Reading a minibinder's interface, swap by swap

The target is 8-oxo-dGTP diphosphatase from Maricaulaceae, possibly just one domain of it, and the binder is a 68-residue miniprotein. All structures and binding outcomes here are computed, not measured.

Target sequence: MSDAIPVFGTPDGEAPYRPRPAAYGLLSDTRAKLAVVRIAEETGTEHDLPGGALEAGETPEAALAREIVEETGLALAGTPRLIARADHYWIKPDGTRLLNRAHYFAATPGGDIGGKIEDNHTLVWLAPEEAIGLMRHDAAAWAIGQWLRR

Starting binder: MRFRFFDLRKFDISELEKIKPESITFREFRQLLRYVLKNGDPENFDPFFLVLKKLASEFFEYFLERPP

Predicted starting complex, target first:
């Protein structure tokens, strides 16, 4: 019937969550490995798909391209294809309450064009099974599963 | 059965083999994957690990077919 957007996590209490539209890339190489950003945190290492929040007035496609350059230095080749949407509830350590509203795009990595600015992010290439296990967020792991089915 | 990944070594092998994918959450499945990846030396023939590896493979197909 209709394709409902899955929601990960459970909202806590009565306080509202601020919507955070975001775009993430499923960038595969010729070995079918996925680009993943490994993030150094004080509590240990986290893994995310490259991407992030939309800026004011930005389309999801524009945000995708910008974030991937900023996090990895990679350009995109061709046109990204939206393959999945998912929402997840997220309470940051500072107490900020977000409903992350993710757009997941299949995209082809282009060359490294420079412009990476995120010093604590390291681009790694993981097998999809590895990425599903390691993703910080359940929503991202689910999206990799959707990418594998397509 | 309640699946607590940090307590897996308390289960005997026959109990592990009975766990069904519908009795665990997607998050628990992901924890199983991480365990298998961390211990995935090709020369690891520990029977406990081999059962977990088999479960991860079977559950992978289940969770790819289902929304959360």
């Amino acid at each position: 019937m209709s394709d409902a957007i899955p929601v990960f996590g459970t909202p806590d209490g009565e306080a509202p969550y601020r919507p955070r539209p975001a775009a993430y890339g499923l960038l595969s190489d010729t070995r079918a490995k996925l680009a993943v950003v490994r993030i150094a945190e004080e509590t240990g290492t986290e893994h995310d798909l490259p991407g992030g929040a939309l800026e004011a007035g930005e389309t999801p496609e524009a945000a995708l391209a910008r974030e991937i350059v900023e996090e990895t230095g990679l350009a995109l080749a061709g046109t990204p294809r939206l393959i999945a949407r998912a929402d997840h509830y997220w309470i940051k350590p500072d107490g900020t309450r977000l409903l992350n509203r993710a757009h997941y795009f299949a995209a082809t990595p282009g060359g490294d064009i420079g412009g990476k600015i995120e010093d604590n992010h390291t681009l790694v290439w993981l097998a999809p099974e590895e990425a599903i296990g390691l993703m910080r967020h359940d929503a991202a792991a689910w999206a990799i599963g959707q990418w594998l089915r397509r | 059965m309640r699946f607590r990944f940090f307590d897996l070594r308390k289960f005997d092998i026959s109990e592990l083999e009975k766990i069904k994918p519908e009795s665990i959450t997607f998050r628990e499945f992901r924890q199983l994957l991480r365990y298998v990846l961390k211990n995935g030396d090709p020369e690891n023939f520990d029977p406990f690990f081999l059962v977990l590896k088999k479960l991860a493979s079977e559950f992978f197909e289940y969770f790819l077919e289902r929304p959360p």

The site is mainly two target helices, around E129 to L134 and D138 to R149, and the loop between them. Each variant is compared with the parent sequence, the best design so far.

Before I order F to M at position 26, R to L at position 27 and R to Y at position 66, tell me: does binding suffer?

Prediction: Yes, badly, and no reliable complex emerges. In the parent's second helix, F26 lies against target D138, A141 and W142, and R27 forms a salt bridge with D138; loop residue R66 has no lasting contact. Losing the ring or the charge could be responsible.

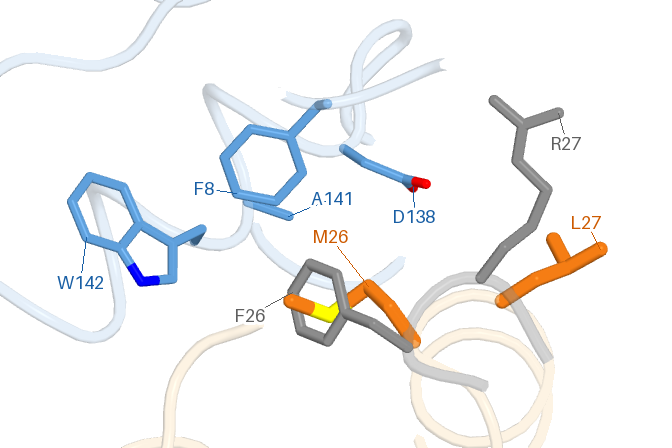
F to M at position 26 and R to L at position 27 near target D138, A141 and W142, with old side chains gray, new ones orange and target residues blue. These views use one predicted model apiece and draw its polar contacts as dashes; the discussion ignores those that don't recur across predictions.

What follows from L to Y at position 33, F to L at position 60 and L to V at position 64?

Prediction: Decline. In the binder's third helix, F60 rests on target E129, I132 and L148, whereas leucine only grazes the surface, perhaps leaving it underfilled. Binder Y33 trades target G133 for E129, and V64 loses target L148.

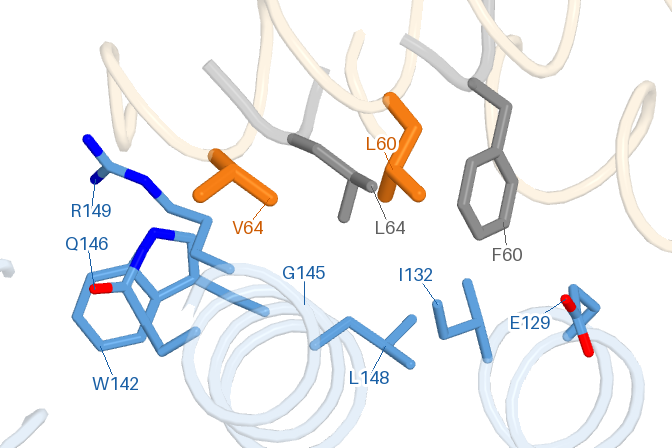
L to V at position 64 and F to L at position 60 near target I132, L148 and R149.

Tell me plainly: do L to Y at position 37 and L to G at position 64 help or harm?

Prediction: They help, and this variant becomes the parent. In the second helix, Y37 extends leucine's contact with target E130 to A127 and E129. Binder G64 gives up side-chain packing, and its backbone hydrogen bond moves from target R149 to Q146. The broader ring or a more flexible loop may account for the gain.

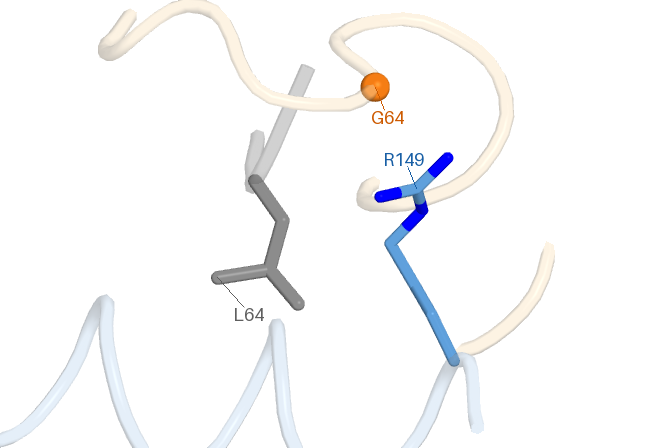
L to G at position 64 near target R149, with the old binder laid onto the new pose.

Sort A to V at position 56 with E to D at position 65: stronger binder, weaker binder or no change?

Prediction: Stronger binder, and both swaps carry forward. Binder V56 settles against target E129, which alanine hardly reaches. Loop residue D65 turns glutamate's glancing contacts into salt bridges with target R149 and R150, plausibly because the shorter acid fits better. Binder E43 and E61 also gain salt bridges, with target K33 and R149 respectively.

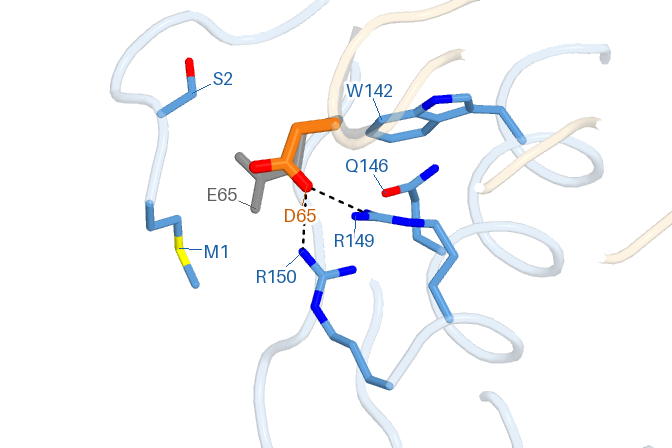
E to D at position 65 near target R149 and R150.

Would ordering R to K at position 9 with P to R at position 68 hurt binding?

Prediction: Yes, binding suffers. Position 9 makes no lasting contact either way, and the binder's terminal proline only brushes target W142, which arginine does not engage. The contacts leave this decline unexplained.

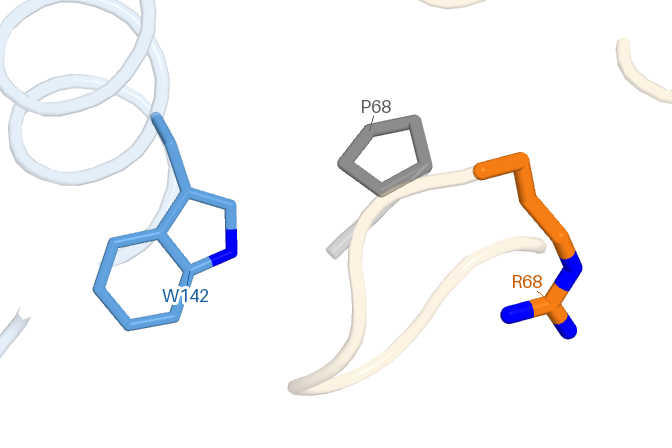
P to R at position 68 near target W142.

Describe briefly the consequence of R to H at position 27 with R to W at position 30.

Prediction: Steep decline, with no dependable placement of the binder. Binder R27 has no stable contact in this parent, but R30 forms a salt bridge with target D138 and hydrogen bonds to the backbone of I132, G133 and M135. A bulky, neutral tryptophan probably cannot reproduce that network.

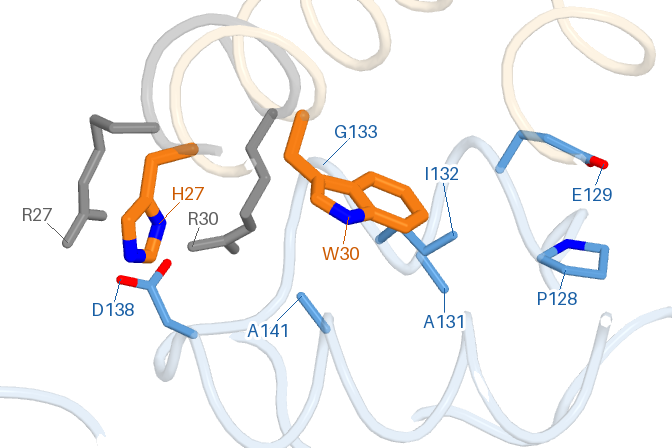
R to W at position 30 and R to H at position 27 near target I132, G133 and D138, with the variant laid onto the earlier pose.

Do Q to E at position 31 and K to A at position 38 help or harm?

Prediction: Neither, really, so the parent stays. Both sit in the second helix without engaging the target before or after, which likely explains the tolerance.

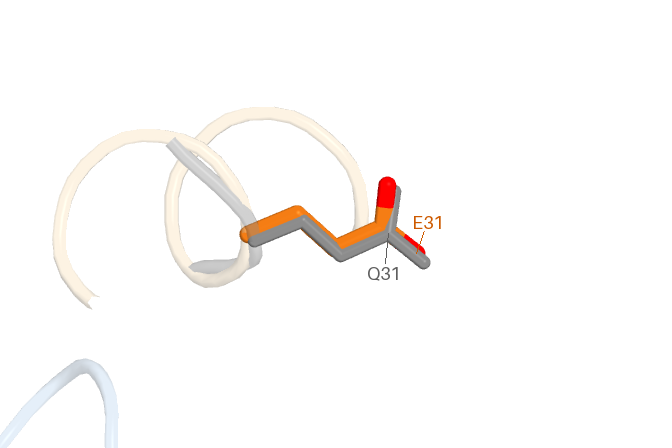
Q to E at position 31, with no target residue close enough to draw.

Which bin takes R to K at position 30 with R to H at position 34: stronger, weaker or unchanged?

Prediction: Essentially unchanged, and the parent stays. Binder K30 keeps the salt bridge to target D138 and the hydrogen bond to M135's backbone, suggesting that lysine preserves what matters most. Binder H34 still touches target G133 but loses arginine's hydrogen bond there.

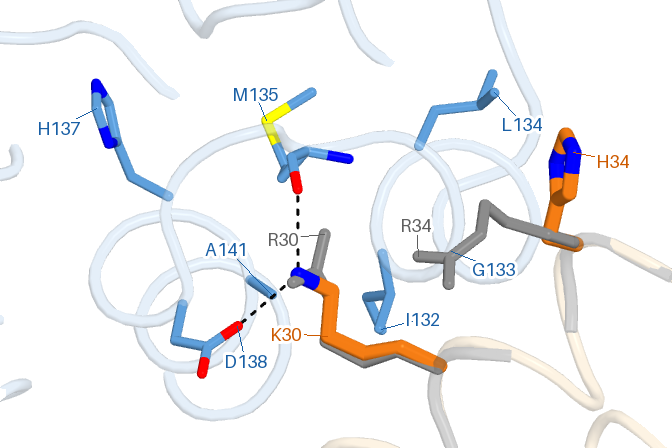
R to K at position 30 and R to H at position 34 near target G133, M135 and D138.

Before I order F to Y at position 26 with L to S at position 33, should I expect weaker binding?

Prediction: No, it is essentially neutral, and the parent stays. Binder Y26 keeps a ring against target D138 and W142 and adds hydrogen bonds to their backbone. Binder S33 exchanges packing on target I132 for a hydrogen bond to E129's backbone, while binder F29 takes up contact with I132, possibly compensating.

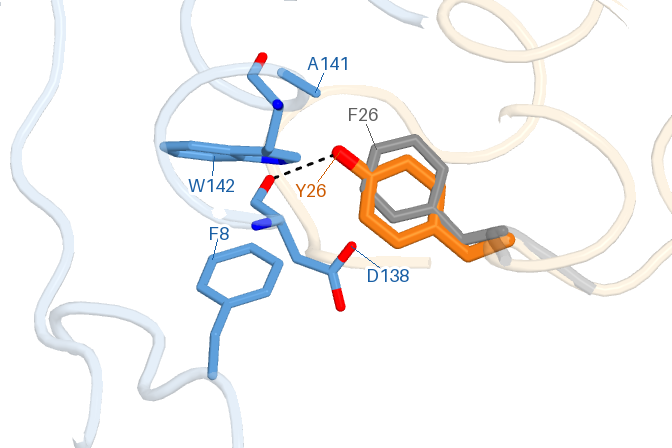
F to Y at position 26 near target D138, A141 and W142.

Sum up the effect of Y to S at position 37 with V to W at position 56.

Prediction: Sharp decline. Binder S37 touches target E130 but loses tyrosine's contact with E129. Binder W56 still meets E129, yet may be too large for valine's place. Either swap could disturb this patch.

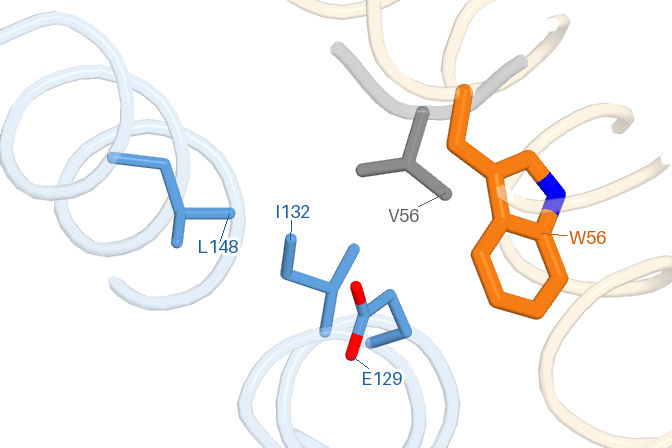
V to W at position 56 near target E129, I132 and L148.

Plainly, do R to A at position 30, L to M at position 33 and E to W at position 61 help or harm?

Prediction: They harm greatly, leaving no trustworthy pose. Alanine cannot supply binder R30's polar network, and tryptophan lacks the charge that pairs binder E61 with target R149. The change to binder L33, which rests on target I132, seems milder.

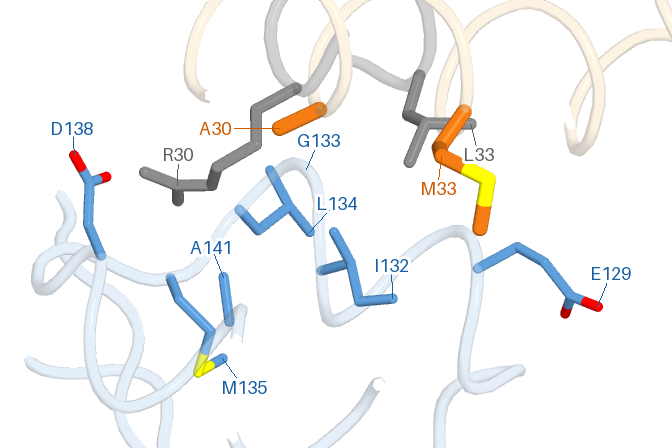
R to A at position 30 and L to M at position 33 near target I132, M135 and D138.

Sort F to M at position 26, R to I at position 30 and E to K at position 43: stronger, weaker or unchanged?

Prediction: Much weaker. Binder M26 retains only target W142 from the ring's contacts. Binder I30 touches target D138 and A141 without arginine's polar bonds, and loop residue K43 loses the salt bridge to target K33. All three losses may contribute.

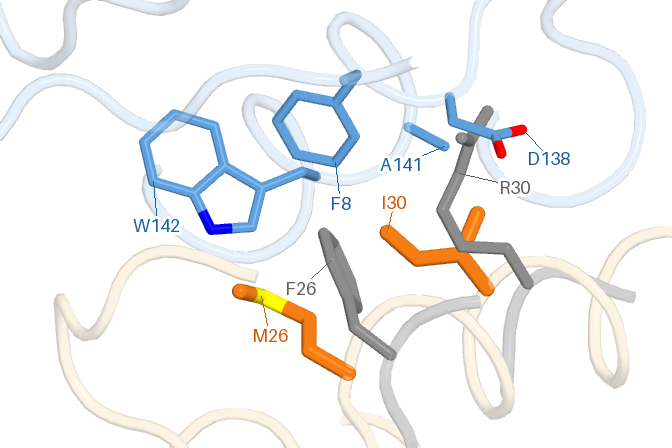
R to I at position 30 and F to M at position 26 near target D138, A141 and W142, with the old binder laid onto the new pose.

If I order F to Y at position 26 with R to A at position 30, does binding suffer?

Prediction: Yes, severely, and the binder finds no convincing pose. Since Y26 is tolerated earlier with R30 present, the likelier cause is alanine's inability to bond with target D138 and the nearby backbone.

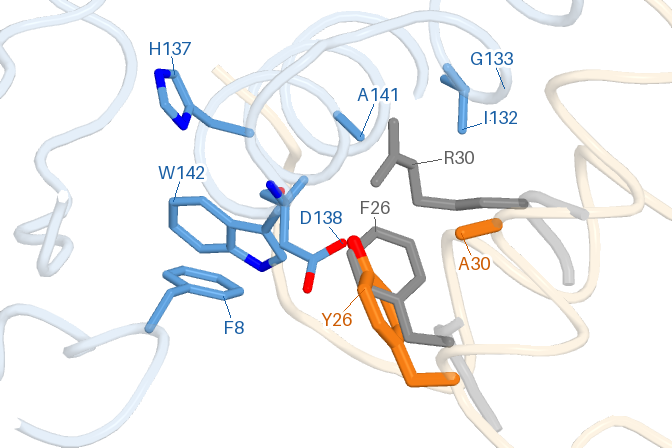
R to A at position 30 and F to Y at position 26 near target D138 and W142, with the variant laid onto the earlier pose.

Give a short verdict on R to H at position 30, V to I at position 56 and E to R at position 61.

Prediction: Large decline. Binder H30 hydrogen bonds to target D138 and the backbone of I132 and M135, but forms no salt bridge. Binder R61 loses glutamate's pairing with target R149, while I56 keeps valine's contact with target E129. The lost charge pairs are plausible causes.

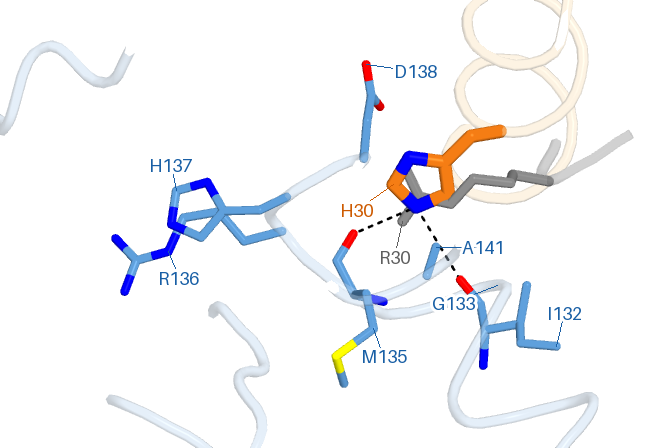
R to H at position 30 near target I132, M135 and D138.

Do R to K at position 9, R to K at position 27 and D to P at position 46 help or harm?

Prediction: They help, giving a new parent. None of these positions holds a lasting target contact before or after. Binder E61 gains packing against target R149 and binder K53 loses a salt bridge to target E129, but the contacts do not explain the improvement.

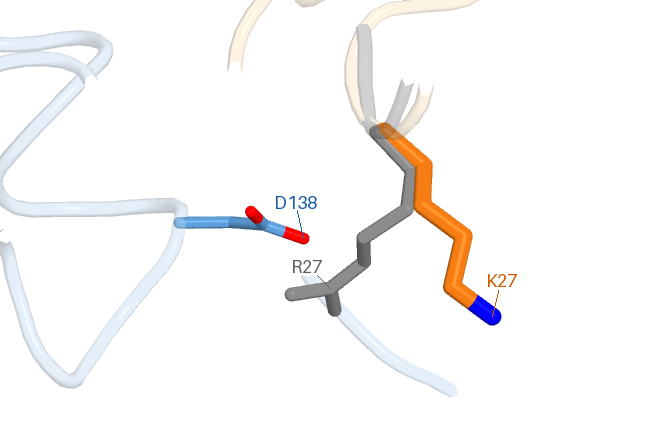
R to K at position 27 near target D138.

Where do R to Q at position 30, Y to F at position 37 and P to S at position 67 belong: stronger, weaker or unchanged?

Prediction: Much weaker. Binder Q30 keeps a hydrogen bond to target I132's backbone but loses the D138 salt bridge, the likeliest cause. Binder K27 picks up D138, apparently without making up the loss. Binder F37 preserves tyrosine's packing, while S67 loses proline's contact with target F8.

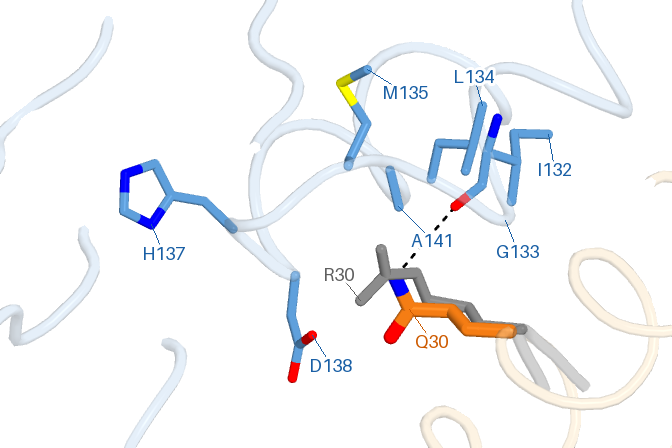
R to Q at position 30 near target I132, M135 and D138.

The best design is the standing parent, predicted to bind far better than the start, with a confidently modelled interface. It carries K9, K27, Y37, P46, V56, G64 and D65.

Final binder: MRFRFFDLKKFDISELEKIKPESITFKEFRQLLRYVYKNGDPENFPPFFLVLKKLVSEFFEYFGDRPP

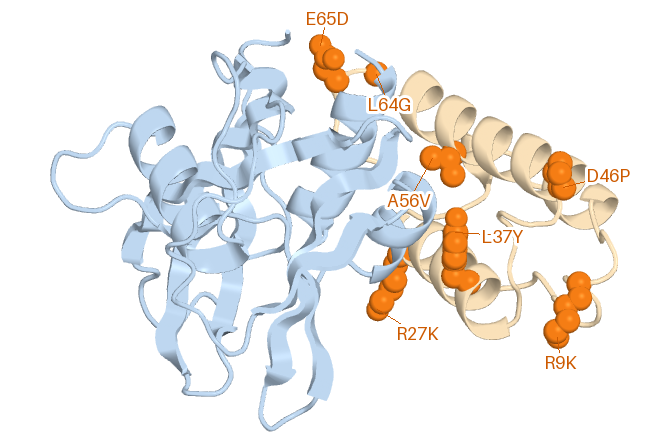
The final complex, with the target pale blue, the binder pale orange and side chains that differ from the start as orange spheres.

The predictions favor a long, positive side chain at binder position 30, arginine or lysine, pairing with target D138 and bonding to the nearby backbone. Every variant with another residue there falls far behind, although each carries other swaps too. They also favor aromatic rings at binder positions 26, against target W142, 37, against E129 and E130, and 60, against I132.

Around that core, the models favor a modest hydrophobic residue at binder position 56, glycine at 64, and acids at 43, facing target K33, and at 61 and 65, facing R149. Binder positions 31, 33, 34 and 38 appear more forgiving. Since these lessons come from combined swaps, treat them as inferences: avoid removing the charge at 30, stripping the rings, crowding position 56 or reversing the acids that face the target's positive residues.